The target was phosphoribosylglycinamide formyltransferase from an Acidobacteriota bacterium.

Target sequence: MPAVVCDHRGKPREEHDRSMLGVLNDHGVELVCLAGYMRLLSPVLLGAMPHRVVNIHPSLLPAFPGLDAQRQAWEYGVKVAGATVHLVEEPLDAGPIVMQEAVSVQADDTPESLAGRILEAEHHLYPRAVRVLLGGRWRLEGRRFVATAPPEEA

Starting minibinder: DEEEEKEEFEKFAEPMRELFKAARKLEKEDEEEDEDAKPWEFLFAAYDEDGEIVVERFDDDGDVRGPDYEPGGEMLIILRITRDEDEEEEEEQ

Modelled complex:
């Protein structure tokens, strides 16, 4: 059996999520921003914080979900890579996309240099996506994230 | 050993530190455009070596005291983004 669901240190994922939810509530947390977190969150935490958990993934989803997305993209030979900020739902990397930023892949890139350029894009992208989420002027239409800011700014 | 654990923590914490700095810059730009913009507060959370949750605050430079965490175990990084309670809806109007 793979050990992905529960490691030898023992707590079921749901028990960990209840503990984390308690901490989040005690500190009045409005939005949880994940980075580098590779475990599935349980319905306990996600159900308690609907649309308040967000993650950044280093690919232009739906391309290259899962681990080491930057290397996957480089090895596949894409010419455009990037990062995606998305709401977290139970399926991995599958929640509604909030914002994306593309980066060019250069001919002399290594997986490492591409990953660095993607990371720079992540640093630009993630705070801007958080601003949109905290601003509250958005809605979901199924899986589509739609900003609802007044058109007078268009 | 401790030096290796610190190096792994710094590889993990460095991107979060840079995210914090970028977010603070964006927050200040919002305040310049809208005096009613609210400040953000950021927290770091991780599981320590006993599996307990440790919460730390980022300082003004985006640094975090490193929690005692077990490298290679489950790791969760959380930025807390909050609106403060001292929103002055009643008193300022």
């Amino acid at each position: 059996m793979p050990a992905v669901v529960c490691d030898h240190r023992g707590k079921p994922r749901e028990e960990h999520d209840r503990s984390m939810l308690g901490v989040l509530n005690d500190h009045g947390v409005e939005l949880v921003c994940l980075a580098g977190y590779m475990r599935l969150l349980s319905p306990v935490l996600l159900g308690a914080m609907p649309h308040r958990v967000v993650n950044i993934h280093p690919s232009l989803l739906p391309a290259f979900p899962g681990l080491d997305a930057q290397r996957q993209a480089w090895e596949y030979g894409v010419k455009v890579a990037g990062a995606t900020v998305h709401l977290v739902e139970e399926p991995l990397d599958a929640g509604p996309i909030v914002m994306q930023e593309a980066v060019s892949v250069q001919a002399d890139d290594t997986p490492e240099s591409l990953a660095g350029r993607i990371l720079e894009a992540e640093h630009h992208l993630y705070p801007r996506a958080v601003r949109v989420l905290l601003g509250g002027r958005w809605r979901l239409e199924g899986r589509r994230f739609v900003a609802t800011a007044p058109p007078e700014e268009a | 050993d401790e030096e290796e654990e610190k190096e792994e923590f710094e590889k993990f914490a460095e991107p979060m530190r840079e995210l914090f700095k970028a977010a603070r810059k964006l927050e200040k730009e919002d305040e310049e455009e809208d005096e009613d913009a609210k400040p953000w507060e950021f927290l770091f959370a991780a599981y320590d070596e006993d599996g307990e949750i440790v919460v730390e605050r980022f300082d003004d430079d985006g640094d975090v005291r490193g929690p005692d965490y077990e490298p290679g175990g489950e790791m969760l990084i959380i930025l807390r983004i909050t609106r403060d309670e001292d929103e002055e809806e009643e008193e300022e109007q």

Every structure was computed, and every binding outcome was inferred from those models rather than measured.

The first mutant put glutamine in place of binder Ile53, tryptophan in place of Glu74, tyrosine in place of Arg80 and leucine in place of Arg83. It scored below the starting design, which remained the baseline. It could not be placed reliably, but polar glutamine may have suited target Met20 and Val23 less than the strand residue Ile53 had.

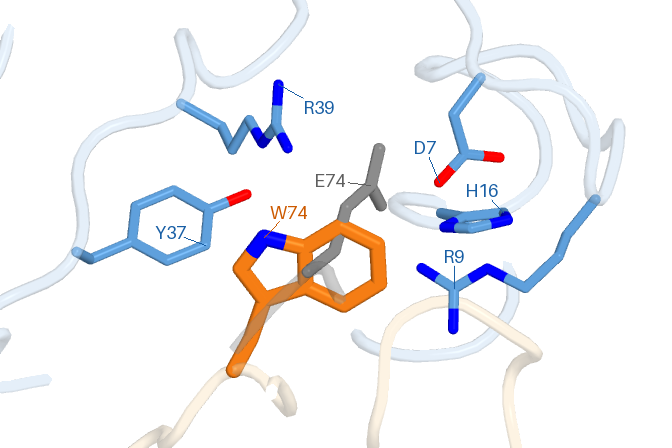
Tryptophan in place of Glu74, overlaid on the earlier pose near target Tyr37 and Arg39 (old side chain gray, new orange, target blue). Here and below, any dashes link polar atoms that lie close in one sampled model; the text counts only contacts that most of the models share.

Phenylalanine in place of Leu26, in the binder's helix, underperformed in silico. Leucine had rested against target Pro127, Arg128 and Arg131; where the larger ring would sit was uncertain.

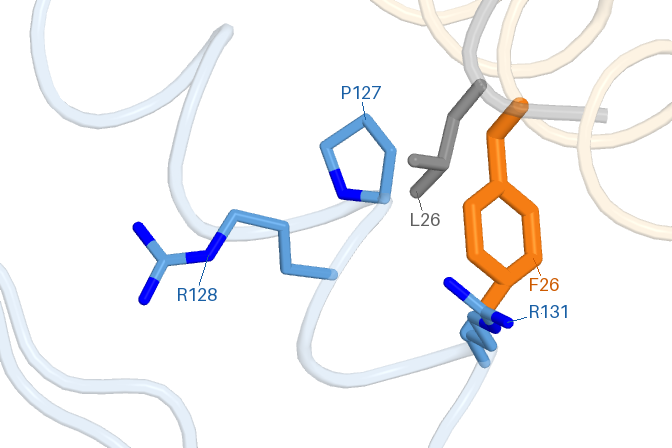
Phenylalanine in place of Leu26, beside target Pro127, Arg128 and Arg131.

Tyrosine in place of Pro15 gave a better predicted binder and became the baseline. Proline had only grazed target His123, whereas tyrosine packed against target Leu119, Glu122, His123 and Tyr126 and hydrogen-bonded to Glu122. The ring probably filled unused space, and removing proline may also have steadied the helix.

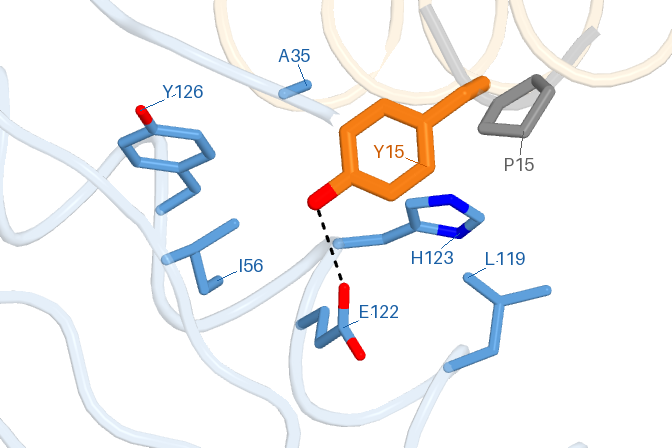
Tyrosine in place of Pro15, near target Leu119, Glu122, His123 and Tyr126.

With phenylalanine in place of Tyr15 and serine in place of Glu29, the modelled interface deteriorated. No dependable pose emerged. The swaps removed the hydroxyl bonded to target Glu122 and the charge paired with target Arg131, and either loss could have mattered.

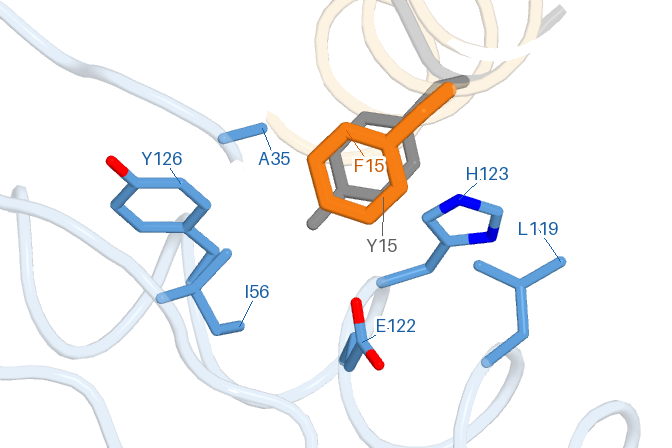
Phenylalanine in place of Tyr15, near target Glu122 and Tyr126.

Phenylalanine in place of Leu26, leucine in place of Trp40 and isoleucine in place of Leu76 together scored far below the baseline. Trp40, on the first strand, had covered target Val130, Arg131 and Leu134, but the mutant's placement was too uncertain to reveal a cause.

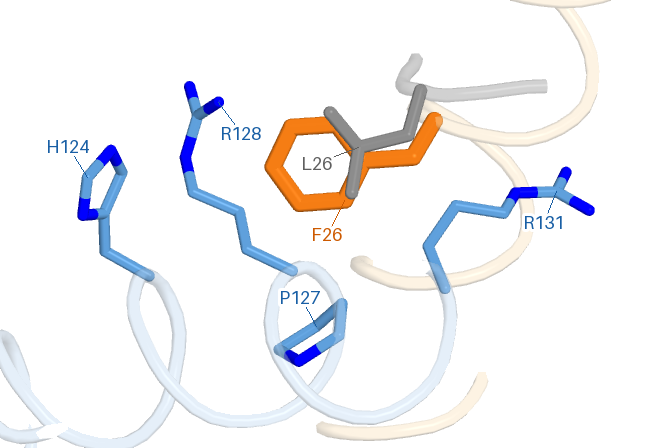
Phenylalanine in place of Leu26, near target His124, Pro127 and Arg131.

Leucine in place of Ala23, with phenylalanine in place of Leu26, outperformed the baseline in silico, and both were kept. Alanine had scarcely reached target Pro127; leucine packed against it and Val130, while Phe26 retained its predecessor's partners. Since Phe26 had hurt on its own earlier, its effect apparently depended on the surrounding helix.

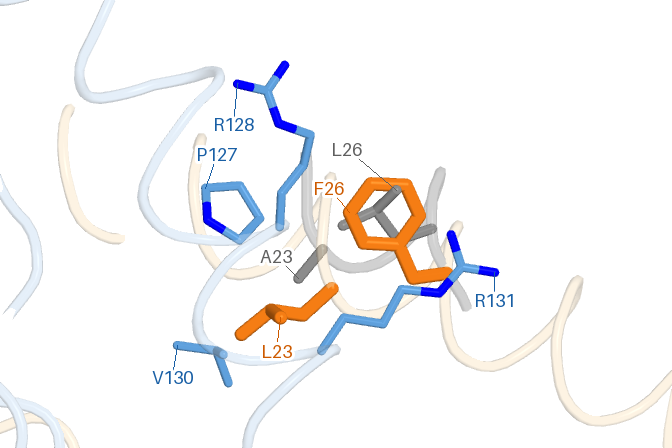
Leucine in place of Ala23 and phenylalanine in place of Leu26, near target Pro127 and Val130.

The next mutant carried valine in place of Phe12, phenylalanine in place of Tyr15, and serines in place of Ala22 and Leu23. It scored level with the baseline and was set aside. Ser23 lost target Pro127 and Val130, and Phe15 lacked the hydrogen bond. In possible compensation, Phe15 reached target Ile56 and binder Trp40 met target Val130.

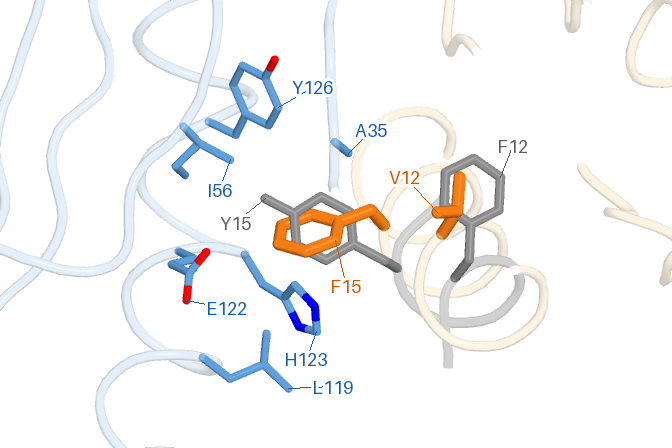
Phenylalanine in place of Tyr15 and valine in place of Phe12, near target Ala35 and Ile56.

Tyrosine in place of Leu19, aspartate in place of Glu74, asparagine in place of Leu76 and isoleucine in place of Arg80 made a poorer predicted binder. The pose moved, position 74 lost its salt bridge to target Arg39, and polar Asn76 left target Met20 and Leu34. Binder Tyr15 also lost its hydrogen bond. These losses seemingly outweighed new packing by Tyr19 and Ile80.

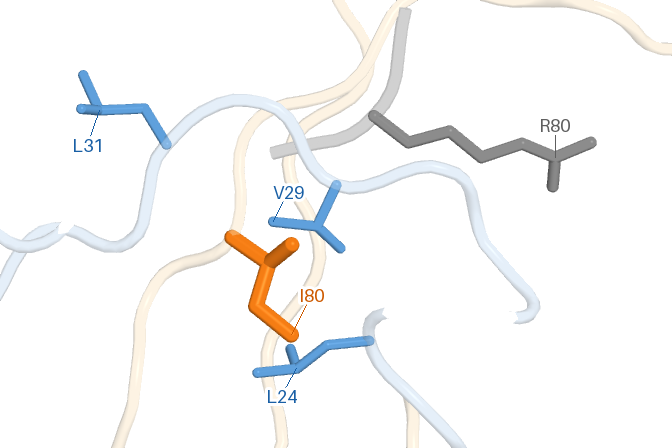
Isoleucine in place of Arg80, near target Leu24 and Val29, with the old binder overlaid on the new pose.

Glutamine in place of Glu74 and tyrosine in place of Ile81 made little difference and were dropped. Tyr81 found no lasting partner. The loop's salt bridge to target Arg39 disappeared, suggesting that it was dispensable.

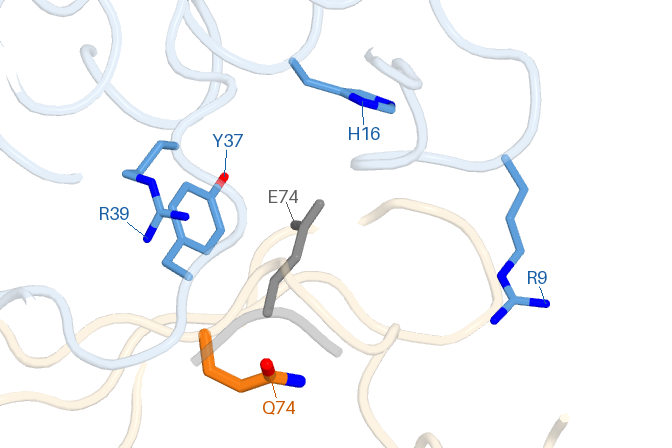
Glutamine in place of Glu74, near target Tyr37 and Arg39.

With valine in place of Ala45, glutamine in place of Tyr47 and alanine in place of Arg80, the modelled interface improved, and all three strand swaps were retained. Valine reached target Met20, glutamine added a hydrogen bond to the target's His16 backbone, and alanine settled against target Val29. The binder shifted, bringing its Ile78 onto target Val32 and Leu34. The sheet probably fitted more closely, though no single swap could be credited.

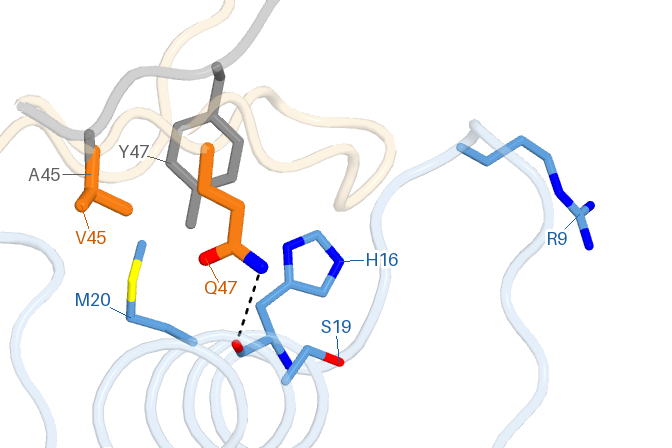
Glutamine in place of Tyr47 and valine in place of Ala45, near target His16 and Met20.

Leucine in place of Phe26 and arginine in place of Asp84 roughly tied with the baseline, which stood. Contacts with target Arg128 and Gly28 were lost at these positions, as was binder Glu29's salt bridge, so the ring at 26 appeared optional.

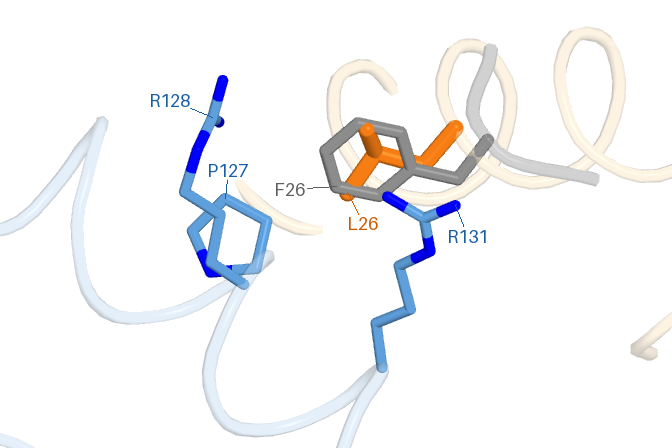
Leucine in place of Phe26, beside target Pro127, Arg128 and Arg131.

Tryptophan in place of Leu23 and glutamine in place of Val45 underperformed badly in silico, leaving no trustworthy pose. Tryptophan may have crowded target Pro127 and Val130, while glutamine put a polar group where valine had met target Met20.

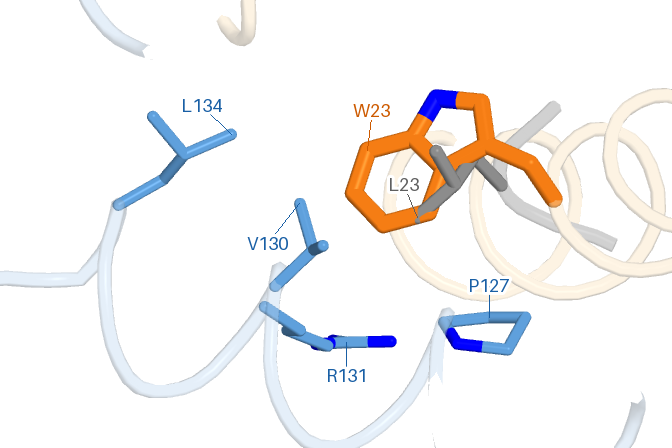
Tryptophan in place of Leu23, near target Pro127 and Val130.

A mutant with tyrosines in place of Ala22 and Val45, asparagine in place of Asp48 and serine in place of Arg83 scored far below the baseline. Serine gave up arginine's salt bridge to target Glu30 and hydrogen bond to the target's Leu134 backbone. The binder moved, perhaps to accommodate the rings, and its Gln47 lost the bond to target His16.

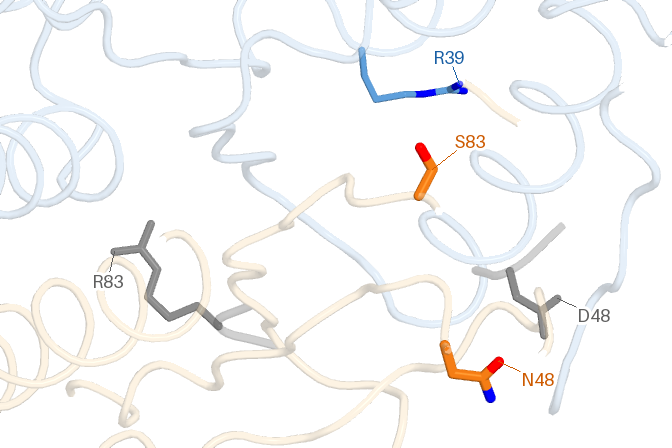
Serine in place of Arg83 and asparagine in place of Asp48, with target Arg39 and the old binder overlaid on the new pose.

Threonine in place of Glu8, glutamine in place of Ala80, and lysines in place of Glu91 and Glu92 yielded a poorer predicted binder. The tail positions had no stable contacts before or after. Gln80 merely brushed target Val29, and the altered pose again broke binder Gln47's hydrogen bond, a plausible cost.

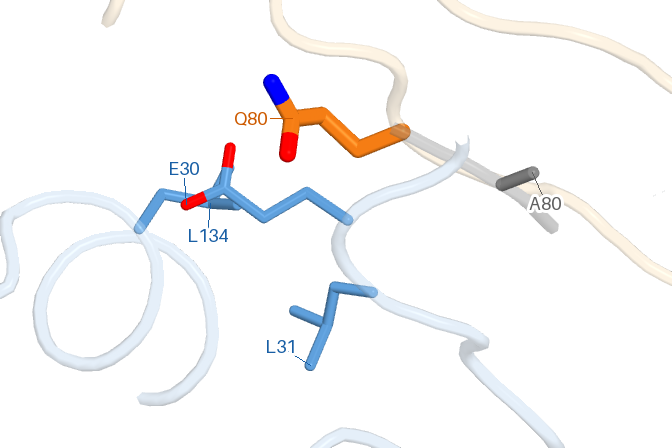
Glutamine in place of Ala80, near target Glu30 and Leu31, with the old binder overlaid on the new pose.

Tyrosines in place of Trp40 and Gln47, glycine in place of Met75 and alanine in place of Thr82 scored on a par with the baseline and were not adopted. Hydrogen bonds to the target backbone at His16, His27 and Gly28 vanished, perhaps partly offset by a new one from Tyr40 to target Leu134.

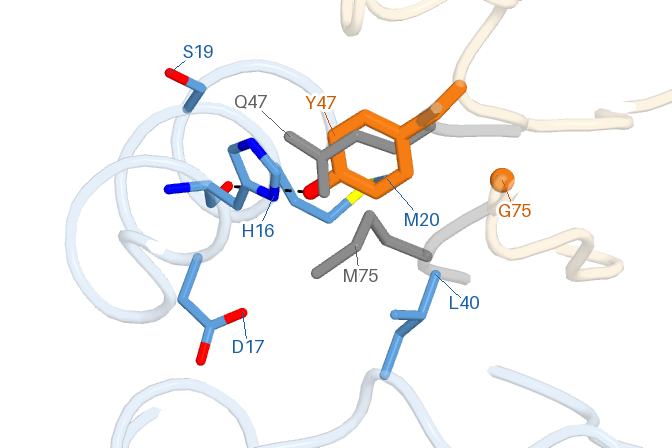
Tyrosine in place of Gln47 and glycine in place of Met75, near target His16 and Met20.

With tyrosine in place of Ala22, aspartate in place of Glu29, histidine in place of Leu43 and leucine in place of Gln47, the modelled interface deteriorated sharply. The original residues had engaged target Pro127, Arg131, His27 and His16, respectively. Helix and sheet were thus both altered, and without a reliable pose their effects could not be separated.

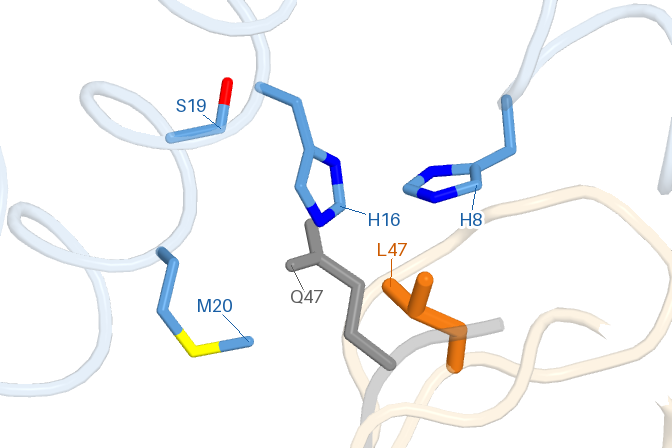
Leucine in place of Gln47, near target His16 and Met20.

Leucine in place of Phe12 and phenylalanine in place of Met16 scored above the baseline and were carried forward. Leu12 still touched target Ala35, while Phe16 added target Cys33 to methionine's partners, Leu34 and Ala35. Moving the ring one helical turn may have covered this nonpolar stretch better, despite some lost packing along the binder's third strand.

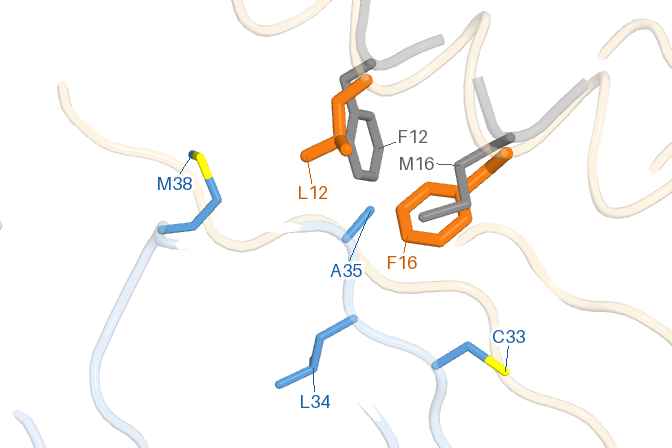
Phenylalanine in place of Met16 and leucine in place of Phe12, near target Cys33, Leu34 and Ala35.

Leucines in place of Trp40, Asp48 and Val64, with valine in place of Ile53, outperformed the baseline in silico and were kept. Leu40 still met target Leu134, Val53 held target Met20 and Val23 but lost Ser19, and binder Leu19 gained target Cys33. Positions 48 and 64 made little or no contact. These modest changes did not clearly explain the gain.

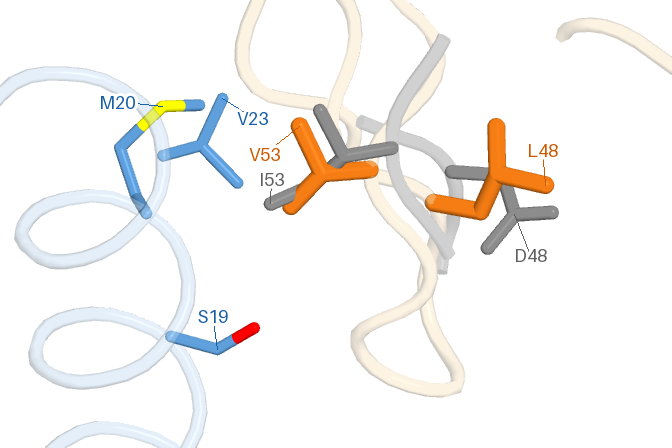
Valine in place of Ile53 and leucine in place of Asp48, with target Ser19, Met20 and Val23.

That mutant was the best overall, a far better predicted binder than the start, with a confidently modelled interface.

Final sequence: DEEEEKEEFEKLAEYFRELFKALRKFEKEDEEEDEDAKPLEFLFVAQLEDGEVVVERFDDDGDLRGPDYEPGGEMLIILAITRDEDEEEEEEQ

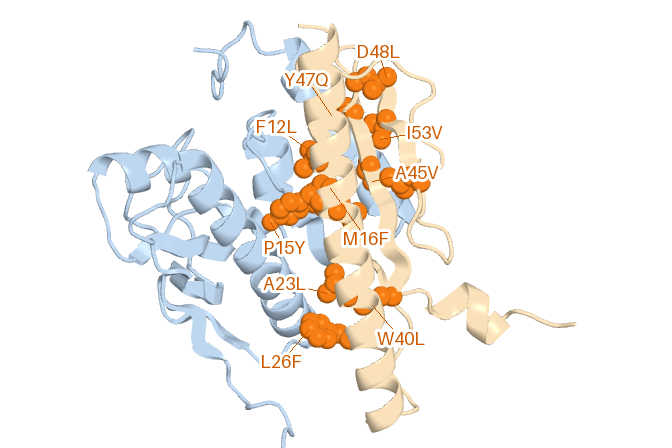
The final complex, with the target pale blue, the binder pale orange and side chains that differ from the start as orange spheres.

The predictions favored a largely nonpolar helix face alongside a sheet whose residues 79 and 81 paired with the target backbone at Glu30, Leu31 and Cys33. On the helix, Tyr15 against target Glu122, His123 and Tyr126 was the only gain traced to a single swap. Favored combinations placed hydrophobic residues at 12, 16 and 19 over target Cys33 to Ala35, and leucine at 23 with phenylalanine or leucine at 26 around target Pro127. Acids at binder 29 and 30 faced target Arg131.

On the sheet, the models favored valines at 45 and 53 against target Met20, hydrophobic residues at 76 and 78, and alanine at 80, with binder Gln47 bonded to target His16 and binder Arg83 paired with target Glu30. They disfavored proline at 15 and, on evidence from combined swaps only, large rings at 19, 22, 23 or 45 and polar amides at 45, 53, 76 or 80.